# Mutating an antibody Fv against a HigA family antidote

The target is an addiction module HigA family antidote from an unclassified Janthinobacterium.

Target sequence: MSRQHNPPYPGEVIREFLGEMTIPDAATRLGVDHVTLQQVITGAVRISHDMALRLGDVFGTSSEIWSEMQLQFDLYQVGKIKHPKN

Starting Fv, numbered sequentially along each chain: VH: QVHLVQSGAEVKEPGSSVTVSCKASGGFNDSSNISWVRQAPGQGLEWMGGISLRYNINTSAQRFQGRVTFTADESTTTVYMDLSSLRSDDTAVYYCARLYRYRSRRNPLRTTDPLDSWGQGTLVTVSS VL: EIVMTQSPATLSLSSGERATLSCRASRSVPSSVAWYQQKPGQAPRLLIYDVSTRATGFSARFAGSGSGTEFTLTISSLQSEDSAIYYCQQNQFFTPWTFGQGTKVEIK

Backbone model:
């Protein structure tokens, strides 16, 4: 990402990729428990390497995009704590 | 009204790569998604993938994974499709299209007509 | 992957007749079904989106319907300019799109 913006919340991006698909149906496609998927979407659980692989497969993306998005969001959260701003 | 203008026809050798450009004369916004669809002579439409400009995320059909990449240049409002390891069955007309805006909410994006813009198509011929 | 299967492959009818084009999804899909019209030498045009909403510039003669796995495009009174290939498409945005193989509509 070349622009200076707050990185997207990874769960929000997943929700947008799901569109009208329900979380149980999406969990089935991903081959994961639906509670686990809901926790990833709400941000209670980070996108694991395994989840990144599954997301890439289902959405036709690289897995690295999801891992990188989670990393960028994690770094932003750390930067906010160390350098609080408006 | 967005106009999508694509680069001109190309003739390529097997094993080479091609880059097709798609310029949006009305510009891009954060909600823009550009898809790529190809059509071999006398055949149907085949979705190849696309790019979300909001998130800078590529998606591709499995049959093209590893061979196709989409990039965007916001300053020129141009999207690029790069297809590598060409073979004769890649001969087709390649279209870029902005057919459907991503929406995260049901509200005003749902209540307006979808954006329907197709480029004029780019013939890529791979010699056999 | 969701396969969209169209029937018939070719529909030859007289001007003024009612055309019915079918599209079946390999499994139940949300309301993200579209129809496209393509004439020779042209890019496809969006005709119907969200199953039944007609795109700007198309006559009320075109109607889309369906749910679940079964979707239909109806042309209530065929005109000569309706001669084209019609494609159905399923997409849940960002997920892989799939097109039906097309139904060619011909005017006798």
């Amino acid at each position: 990402m070349s622009r200076q913006h707050n990185p997207p919340y990874p769960g929000e991006v997943i929700r947008e990729f799901l569109g009208e698909m329900t979380i149980p149906d999406a969990a089935t496609r991903l081959g994961v428990d639906h509670v686990t998927l809901q926790q990833v979407i709400t941000g209670a659980v980070r996108i694991s390497h395994d989840m990144a692989l599954r997301l890439g497969d289902v959405f036709g993306t690289s897995s690295e995009i999801w891992s990188e998005m989670q990393l960028q969001f994690d770094l932003y959260q750390v930067g906010k704590i160390k350098h609080p701003k408006n | 009204q967005v106009h999508l203008v694509q680069s001109g026809a190309e003739v390529k050798e097997p094993g080479s790569s091609v880059t097709v450009s798609c310029k949006a004369s009305g510009g891009f916004n954060d909600s823009s998604n550009i898809s790529w669809v190809r059509q071999a002579p006398g055949q149907g439409l085949e979705w190849m993938g696309g790019i979300s400009l909001r998130y800078n995320i590529n998606t591709s059909a499995q049959r093209f994974q590893g061979r196709v990449t989409f990039t965007a240049d916001e300053s020129t409002t141009t999207v690029y499709m790069d297809l590598s390891s060409l073979r004769s069955d890649d001969t087709a007309v390649y279209y870029c299209a902005r057919l459907y805006r991503y929406r995260s909410r049901r509200n005003p994006l749902r209540t307006t007509d979808p954006l329907d813009s197709w480029g004029q198509g780019t013939l890529v011929t791979v010699s056999s | 992957e969701i396969v969209m299967t169209q029937s018939p492959a070719t529909l030859s009818l007289s001007s003024g007749e009612r055309a019915t084009l079918s599209c079946r999804a390999s499994r139940s899909v949300p309301s993200s079904v579209a129809w496209y019209q393509q004439k020779p030498g042209q890019a496809p045009r969006l005709l119907i989106y969200d199953v039944s909403t007609r795109a700007t510039g198309f006559s009320a003669r075109f109607a889309g319907s369906g749910s679940g796995t079964e979707f239909t495009l109806t042309i209530s009174s065929l005109q000569s300019e309706d001669s084209a290939i019609y494609y159905c498409q399923q997409n849940q945005f960002f997920t892989p799109w799939t097109f039906g193989q097309g139904t060619k509509v011909e005017i006798k």

All structures and outcomes here are computed, and none has been confirmed by experiment.

## Light Pro30Phe/Ser31Gly

Of the starting design and the light Pro30Phe/Ser31Gly variant, the starting design is predicted to bind better, so it stays. Both original CDR-L1 residues only graze target Glu20, and the variant cannot be placed confidently. Losing a rigid proline while adding a flexible glycine may unsettle the loop.

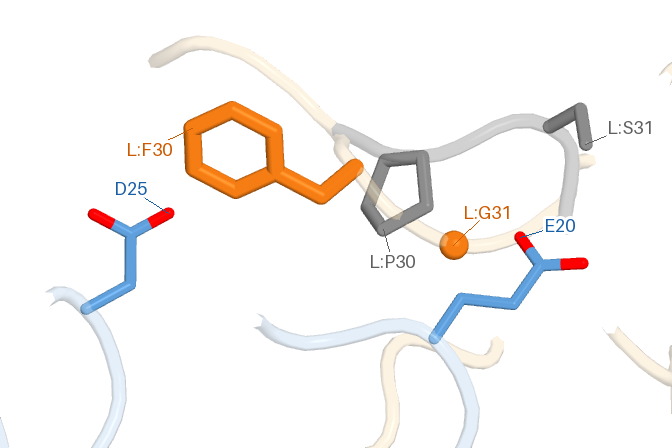
Light Pro30Phe/Ser31Gly overlaid on the earlier pose near target Glu20 and Asp25, with old side chains gray, new ones orange and target residues blue. The close-ups each come from a single predicted structure, whose polar contacts are dashed; the text counts only contacts that most of the models share.

## Heavy Ser52Phe/light Phe93Gln

Carrying heavy Ser52Phe/light Phe93Gln, the Fv is expected to attach more firmly, and both mutations are kept. In CDR-H2, Ser52 has no stable contact, whereas Phe52 rests against target Phe17. In CDR-L3, position 93 shifts from target Glu16 and Phe17 to Phe17 and Leu18. The new aromatic pairing is a plausible cause, though either mutation could contribute.

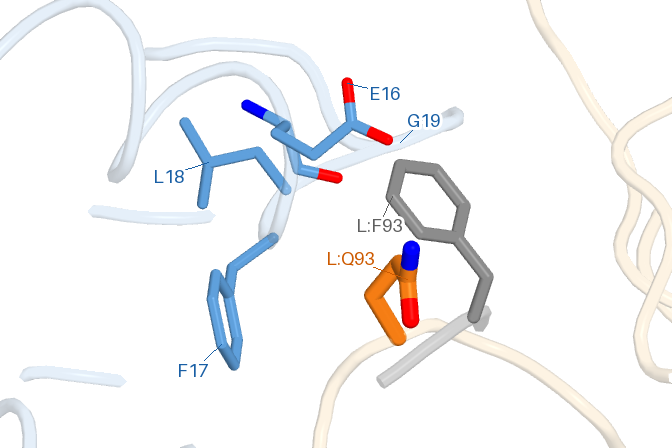
Light Phe93Gln beside target Glu16, Phe17, Leu18 and Gly19, with the old binder overlaid on the new pose.

## Heavy Asn56Asp

Predicted binding after heavy Asn56Asp is about unchanged, so the mutation is dropped. Neither side chain at this CDR-H2 position holds a contact, which probably explains why the added charge matters little. Light Gln93 gains a hydrogen bond to target Arg29, with no evident benefit.

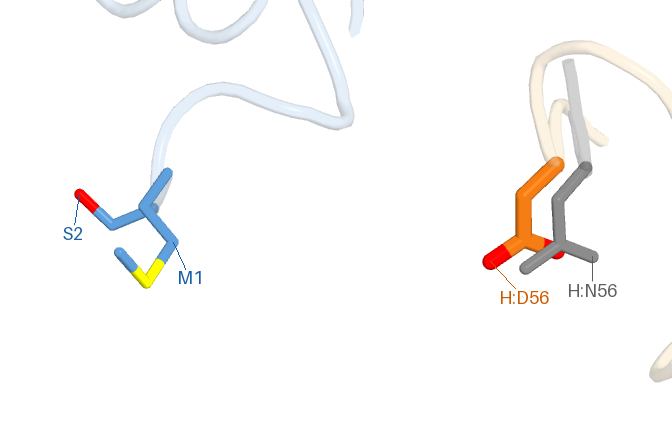
Heavy Asn56Asp with target Met1 and Ser2.

## Heavy Thr59Val/light Phe94Leu

The heavy Thr59Val/light Phe94Leu pair decreases predicted affinity and is discarded. In the best design so far, Thr59 in CDR-H2 hydrogen bonds to the backbone of target Phe59 and Gly60, while Phe94 in CDR-L3 lies against target Arg29, Val58 and Phe59. The variant has no reliable pose. Valine resembles threonine in shape but lacks its hydroxyl, a possible cost that cannot be separated from the loss of the ring.

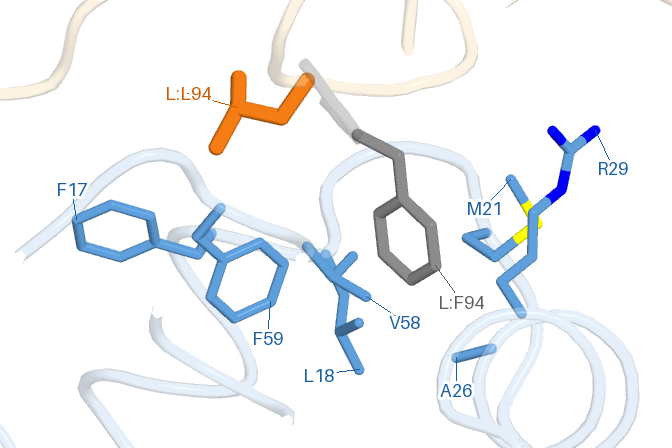
Light Phe94Leu overlaid on the earlier pose, near target residues including Arg29, Val58 and Phe59.

## Heavy Thr59Ile/light Phe94Asn

The modelled consequence of heavy Thr59Ile/light Phe94Asn is greatly weakened binding, and neither is kept. The same contacts are at stake, and again no trustworthy pose emerges. Isoleucine cannot replace threonine's side-chain hydrogen bonding, and asparagine offers much less packing surface than phenylalanine. Either could matter.

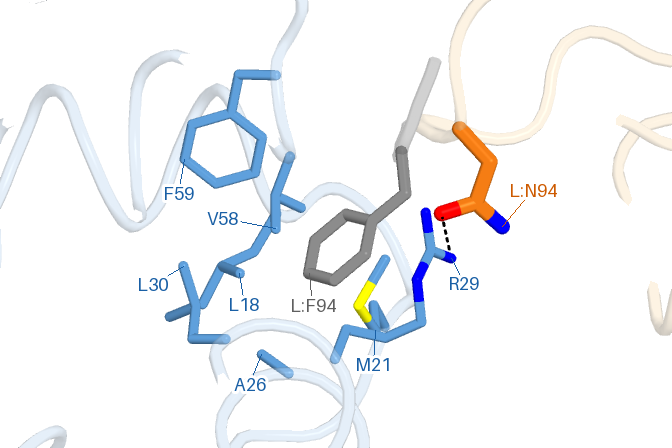
Light Phe94Asn near target residues including Met21, Arg29, Val58 and Phe59.

## Heavy Arg54Lys/light Thr95Met

Bearing heavy Arg54Lys/light Thr95Met, the Fv is predicted to bind more strongly and becomes the best design so far. Position 54 in CDR-H2 stays positive, trading a glancing contact with target Gln4 for one with Glu12. Met95 in CDR-L3 sits against target Phe59, as threonine did. Its longer, nonpolar side chain may suit that ring better, but the contacts do not settle which mutation helps.

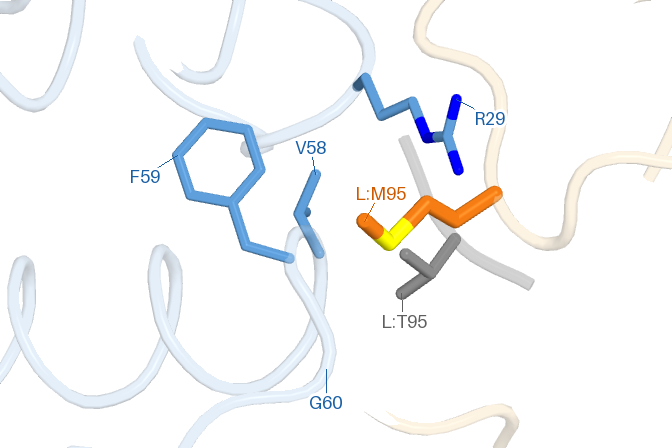
Light Thr95Met beside target Arg29, Val58, Phe59 and Gly60.

## Heavy Arg110Tyr

Between heavy Arg110Tyr and the best design so far, the prediction favors the latter, so arginine stays. This CDR-H3 residue lies against target Glu20, with which it forms a salt bridge in the starting design. Tyrosine merely brushes target Glu20, Met21 and Arg29. A long, positive side chain seems the better match for that acidic neighbor.

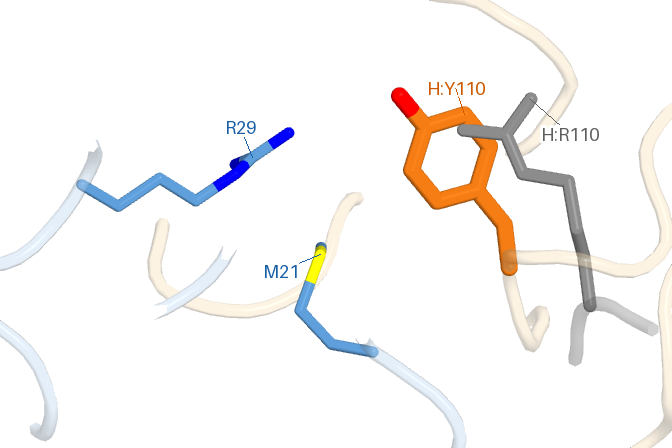
Heavy Arg110Tyr near target Met21 and Arg29, with the old binder overlaid on the new pose.

## Light Gln93Tyr/Phe94Gln

With light Gln93Tyr/Phe94Gln, the Fv should attach about as firmly in the model, and the pair is not adopted. Gln93 only skims target Phe17 and Gly19 here, whereas Tyr93 settles against Met21. Gln94 keeps Phe94's contact with target Met21 but not with Arg29. The ring at 94 is therefore replaceable in this setting, perhaps because its neighbor now supplies one.

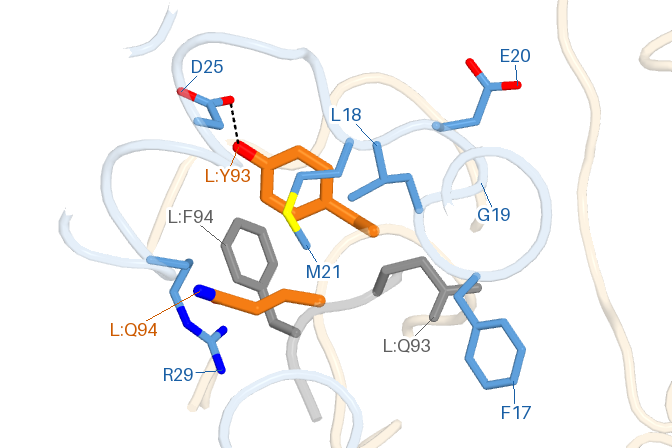
Light Gln93Tyr/Phe94Gln with target residues including Phe17, Gly19, Met21 and Arg29.

## Heavy Phe52Glu/light Met95Asp

Computed binding after heavy Phe52Glu/light Met95Asp is sharply reduced, so both are rejected. Phe52 covers target Glu16 and Phe17, and Met95 meets target Phe59. The variant finds no dependable pose. Burying carboxylates against aromatic rings is likely costly, and target Glu16 could also repel the new glutamate.

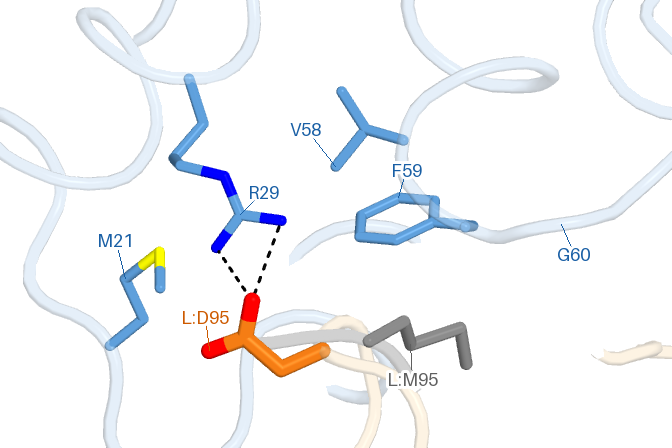
Light Met95Asp near target Met21, Arg29, Val58, Phe59 and Gly60.

## Heavy Thr59Leu/Arg110Leu

Heavy Thr59Leu/Arg110Leu greatly decreases predicted affinity and is set aside. Thr59 hydrogen bonds to the backbone of target Phe59, and Arg110 contacts target Glu20. Leucine supplies neither hydroxyl nor charge, and the variant's placement is uncertain. Valine, isoleucine and leucine at 59 all accompany losses, suggesting that the hydroxyl matters, though each comes with a second mutation.

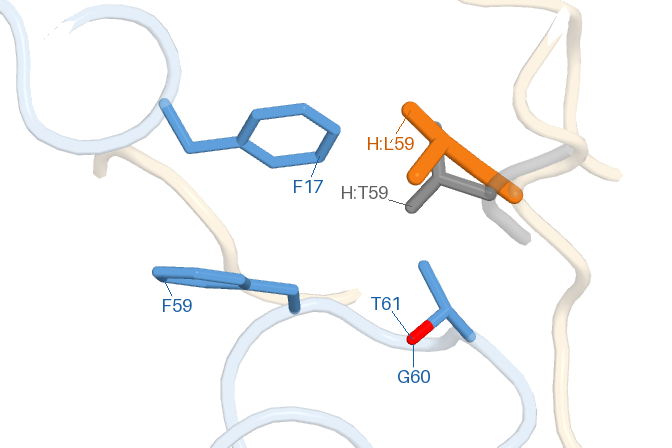
Heavy Thr59Leu near target Phe17, Phe59, Gly60 and Thr61.

## Heavy Tyr55Arg/light Ser32Gly

The expected result of heavy Tyr55Arg/light Ser32Gly is much weaker binding, and the pair is dropped. Tyr55 in CDR-H2 nestles against target Pro8, Val13 and Glu16, while Ser32 in CDR-L1 has no lasting contact. The variant yields no convincing pose. Arginine may fit that partly nonpolar patch poorly despite the nearby acid, although glycine could also loosen CDR-L1.

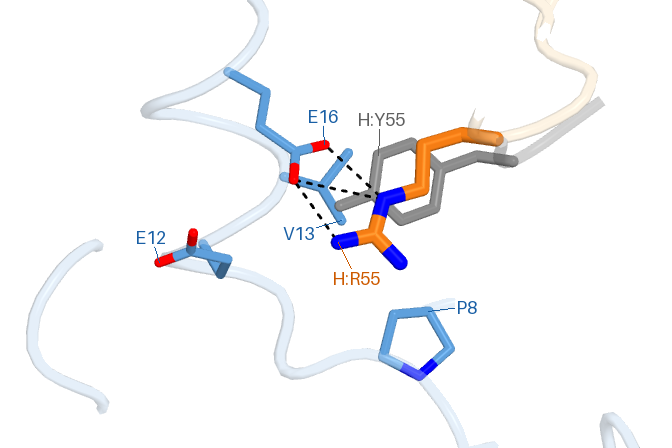
Heavy Tyr55Arg beside target Pro8, Glu12, Val13 and Glu16.

## Heavy Arg101Asn/Arg106Lys

With heavy Arg101Asn/Arg106Lys, the Fv is predicted to bind more strongly, and both CDR-H3 mutations carry forward. Arg101 just reaches target Glu16 and Gly19, Arg106 has no steady partner, and neither replacement holds a contact.

The gain appears indirect, perhaps through a repositioned loop. Heavy Tyr102 now hydrogen bonds to the backbone of target Glu16 and rests on Gly19, while heavy Arg103 forms a salt bridge with target Glu16. Light Met95 loses its contact with target Phe59.

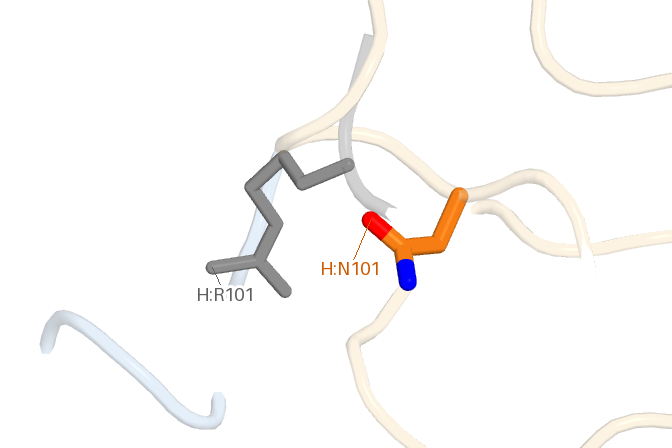
Heavy Arg101Asn, with the old binder overlaid on the new pose and no target residue close enough to draw.

## Heavy Ile57Thr/light Phe94Val

The best design so far is predicted to bind far better than the heavy Ile57Thr/light Phe94Val variant, so it stands. In CDR-H2, Thr57 keeps isoleucine's contacts with target Phe17 and Ile65 and adds Thr61, but puts a hydroxyl in largely nonpolar surroundings. Phe94 packs against target Phe17 and shares a backbone hydrogen bond with it, whereas Val94 only grazes Phe17 and Gly19.

Heavy Tyr102 also loses its hydrogen bond to target Glu16. A salt bridge gained between heavy Glu74 and target Arg3 evidently does not compensate.

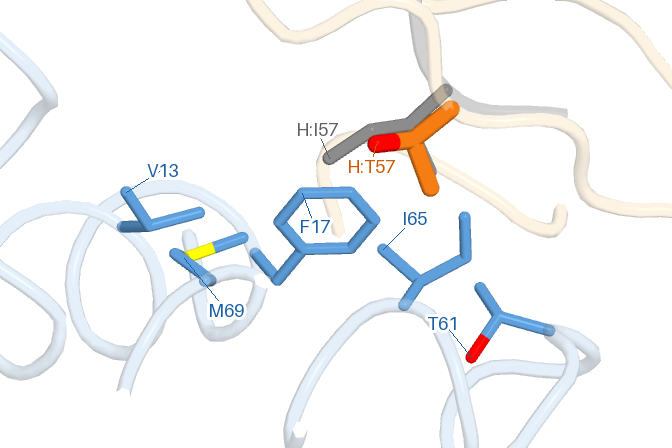
Heavy Ile57Thr among target Val13, Phe17, Thr61, Ile65 and Met69.

## Light Arg27Tyr

Carrying light Arg27Tyr, the Fv is expected to attach more firmly, and the mutation is kept. Arg27 in CDR-L1 presses against target Arg29, bringing positive charges together. Tyrosine preserves the packing without the repulsion, the likely source of the gain, and aromatic rings generally pair well with arginine. Light Gln93 also picks up contact with target Leu18.

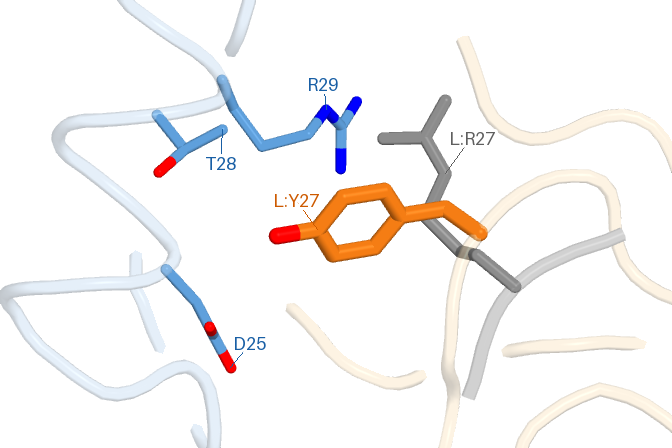
Light Arg27Tyr beside target Asp25, Thr28 and Arg29.

## Light Tyr27Arg/Gln92Ile

Predicted binding after light Tyr27Arg/Gln92Ile is greatly reduced, so neither is retained. Restoring arginine again puts a like charge beside target Arg29. In CDR-L3, Gln92 shares a backbone hydrogen bond with target Glu20 and packs against Met21, while Ile92 loses the bond and scarcely reaches Met21. The reversal undoes a predicted gain, and branched isoleucine may add to the cost by shifting the loop.

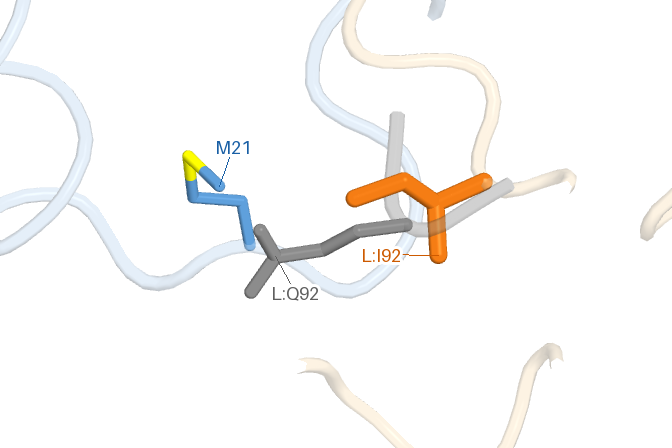
Light Gln92Ile beside target Met21.

## What the predictions favor

The best design overall carries heavy Ser52Phe/Arg54Lys/Arg101Asn/Arg106Lys and light Arg27Tyr/Phe93Gln/Thr95Met. It is predicted to bind far better than the start, with moderate confidence in its interface.

Final sequence: VH: QVHLVQSGAEVKEPGSSVTVSCKASGGFNDSSNISWVRQAPGQGLEWMGGIFLKYNINTSAQRFQGRVTFTADESTTTVYMDLSSLRSDDTAVYYCARLYNYRSRKNPLRTTDPLDSWGQGTLVTVSS VL: EIVMTQSPATLSLSSGERATLSCRASYSVPSSVAWYQQKPGQAPRLLIYDVSTRATGFSARFAGSGSGTEFTLTISSLQSEDSAIYYCQQNQQFMPWTFGQGTKVEIK

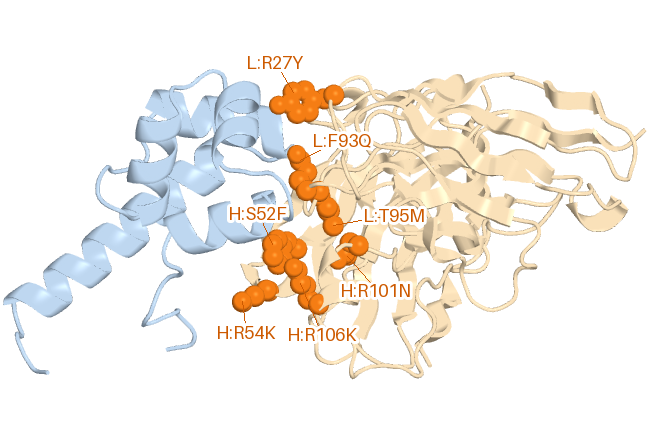
The final complex, with the target pale blue, the binder pale orange and side chains that differ from the start as orange spheres.

The predictions favor aromatic and nonpolar cover around target Phe17, from heavy Phe52, heavy Ile57 and light Phe94, with heavy Tyr55 against target Pro8, Val13 and Glu16. Most evidence here comes from paired mutations, so individual requirements remain tentative.

The target's acids suit positive partners. In the final model, heavy Lys54 and Arg103 form salt bridges with target Glu16, and heavy Arg105 with target Glu20. Target Arg29 instead suits a neutral aromatic at light 27, the only gain isolated to one mutation.

Hydrogen bonds to the target's backbone also look worth preserving: heavy Tyr102 to Glu16, heavy Ser60 and Gln65 to Gly60, light Gln92 to Glu20, light Gln93 to Val58 and light Phe94 to Phe17.

The predictions argue against positive charge beside target Arg29 and against tyrosine or leucine at heavy 110. More tentatively, they disfavor acids at heavy 52 and light 95, arginine at heavy 55, aliphatic replacements for heavy Thr59, and glycine substitutions in CDR-L1.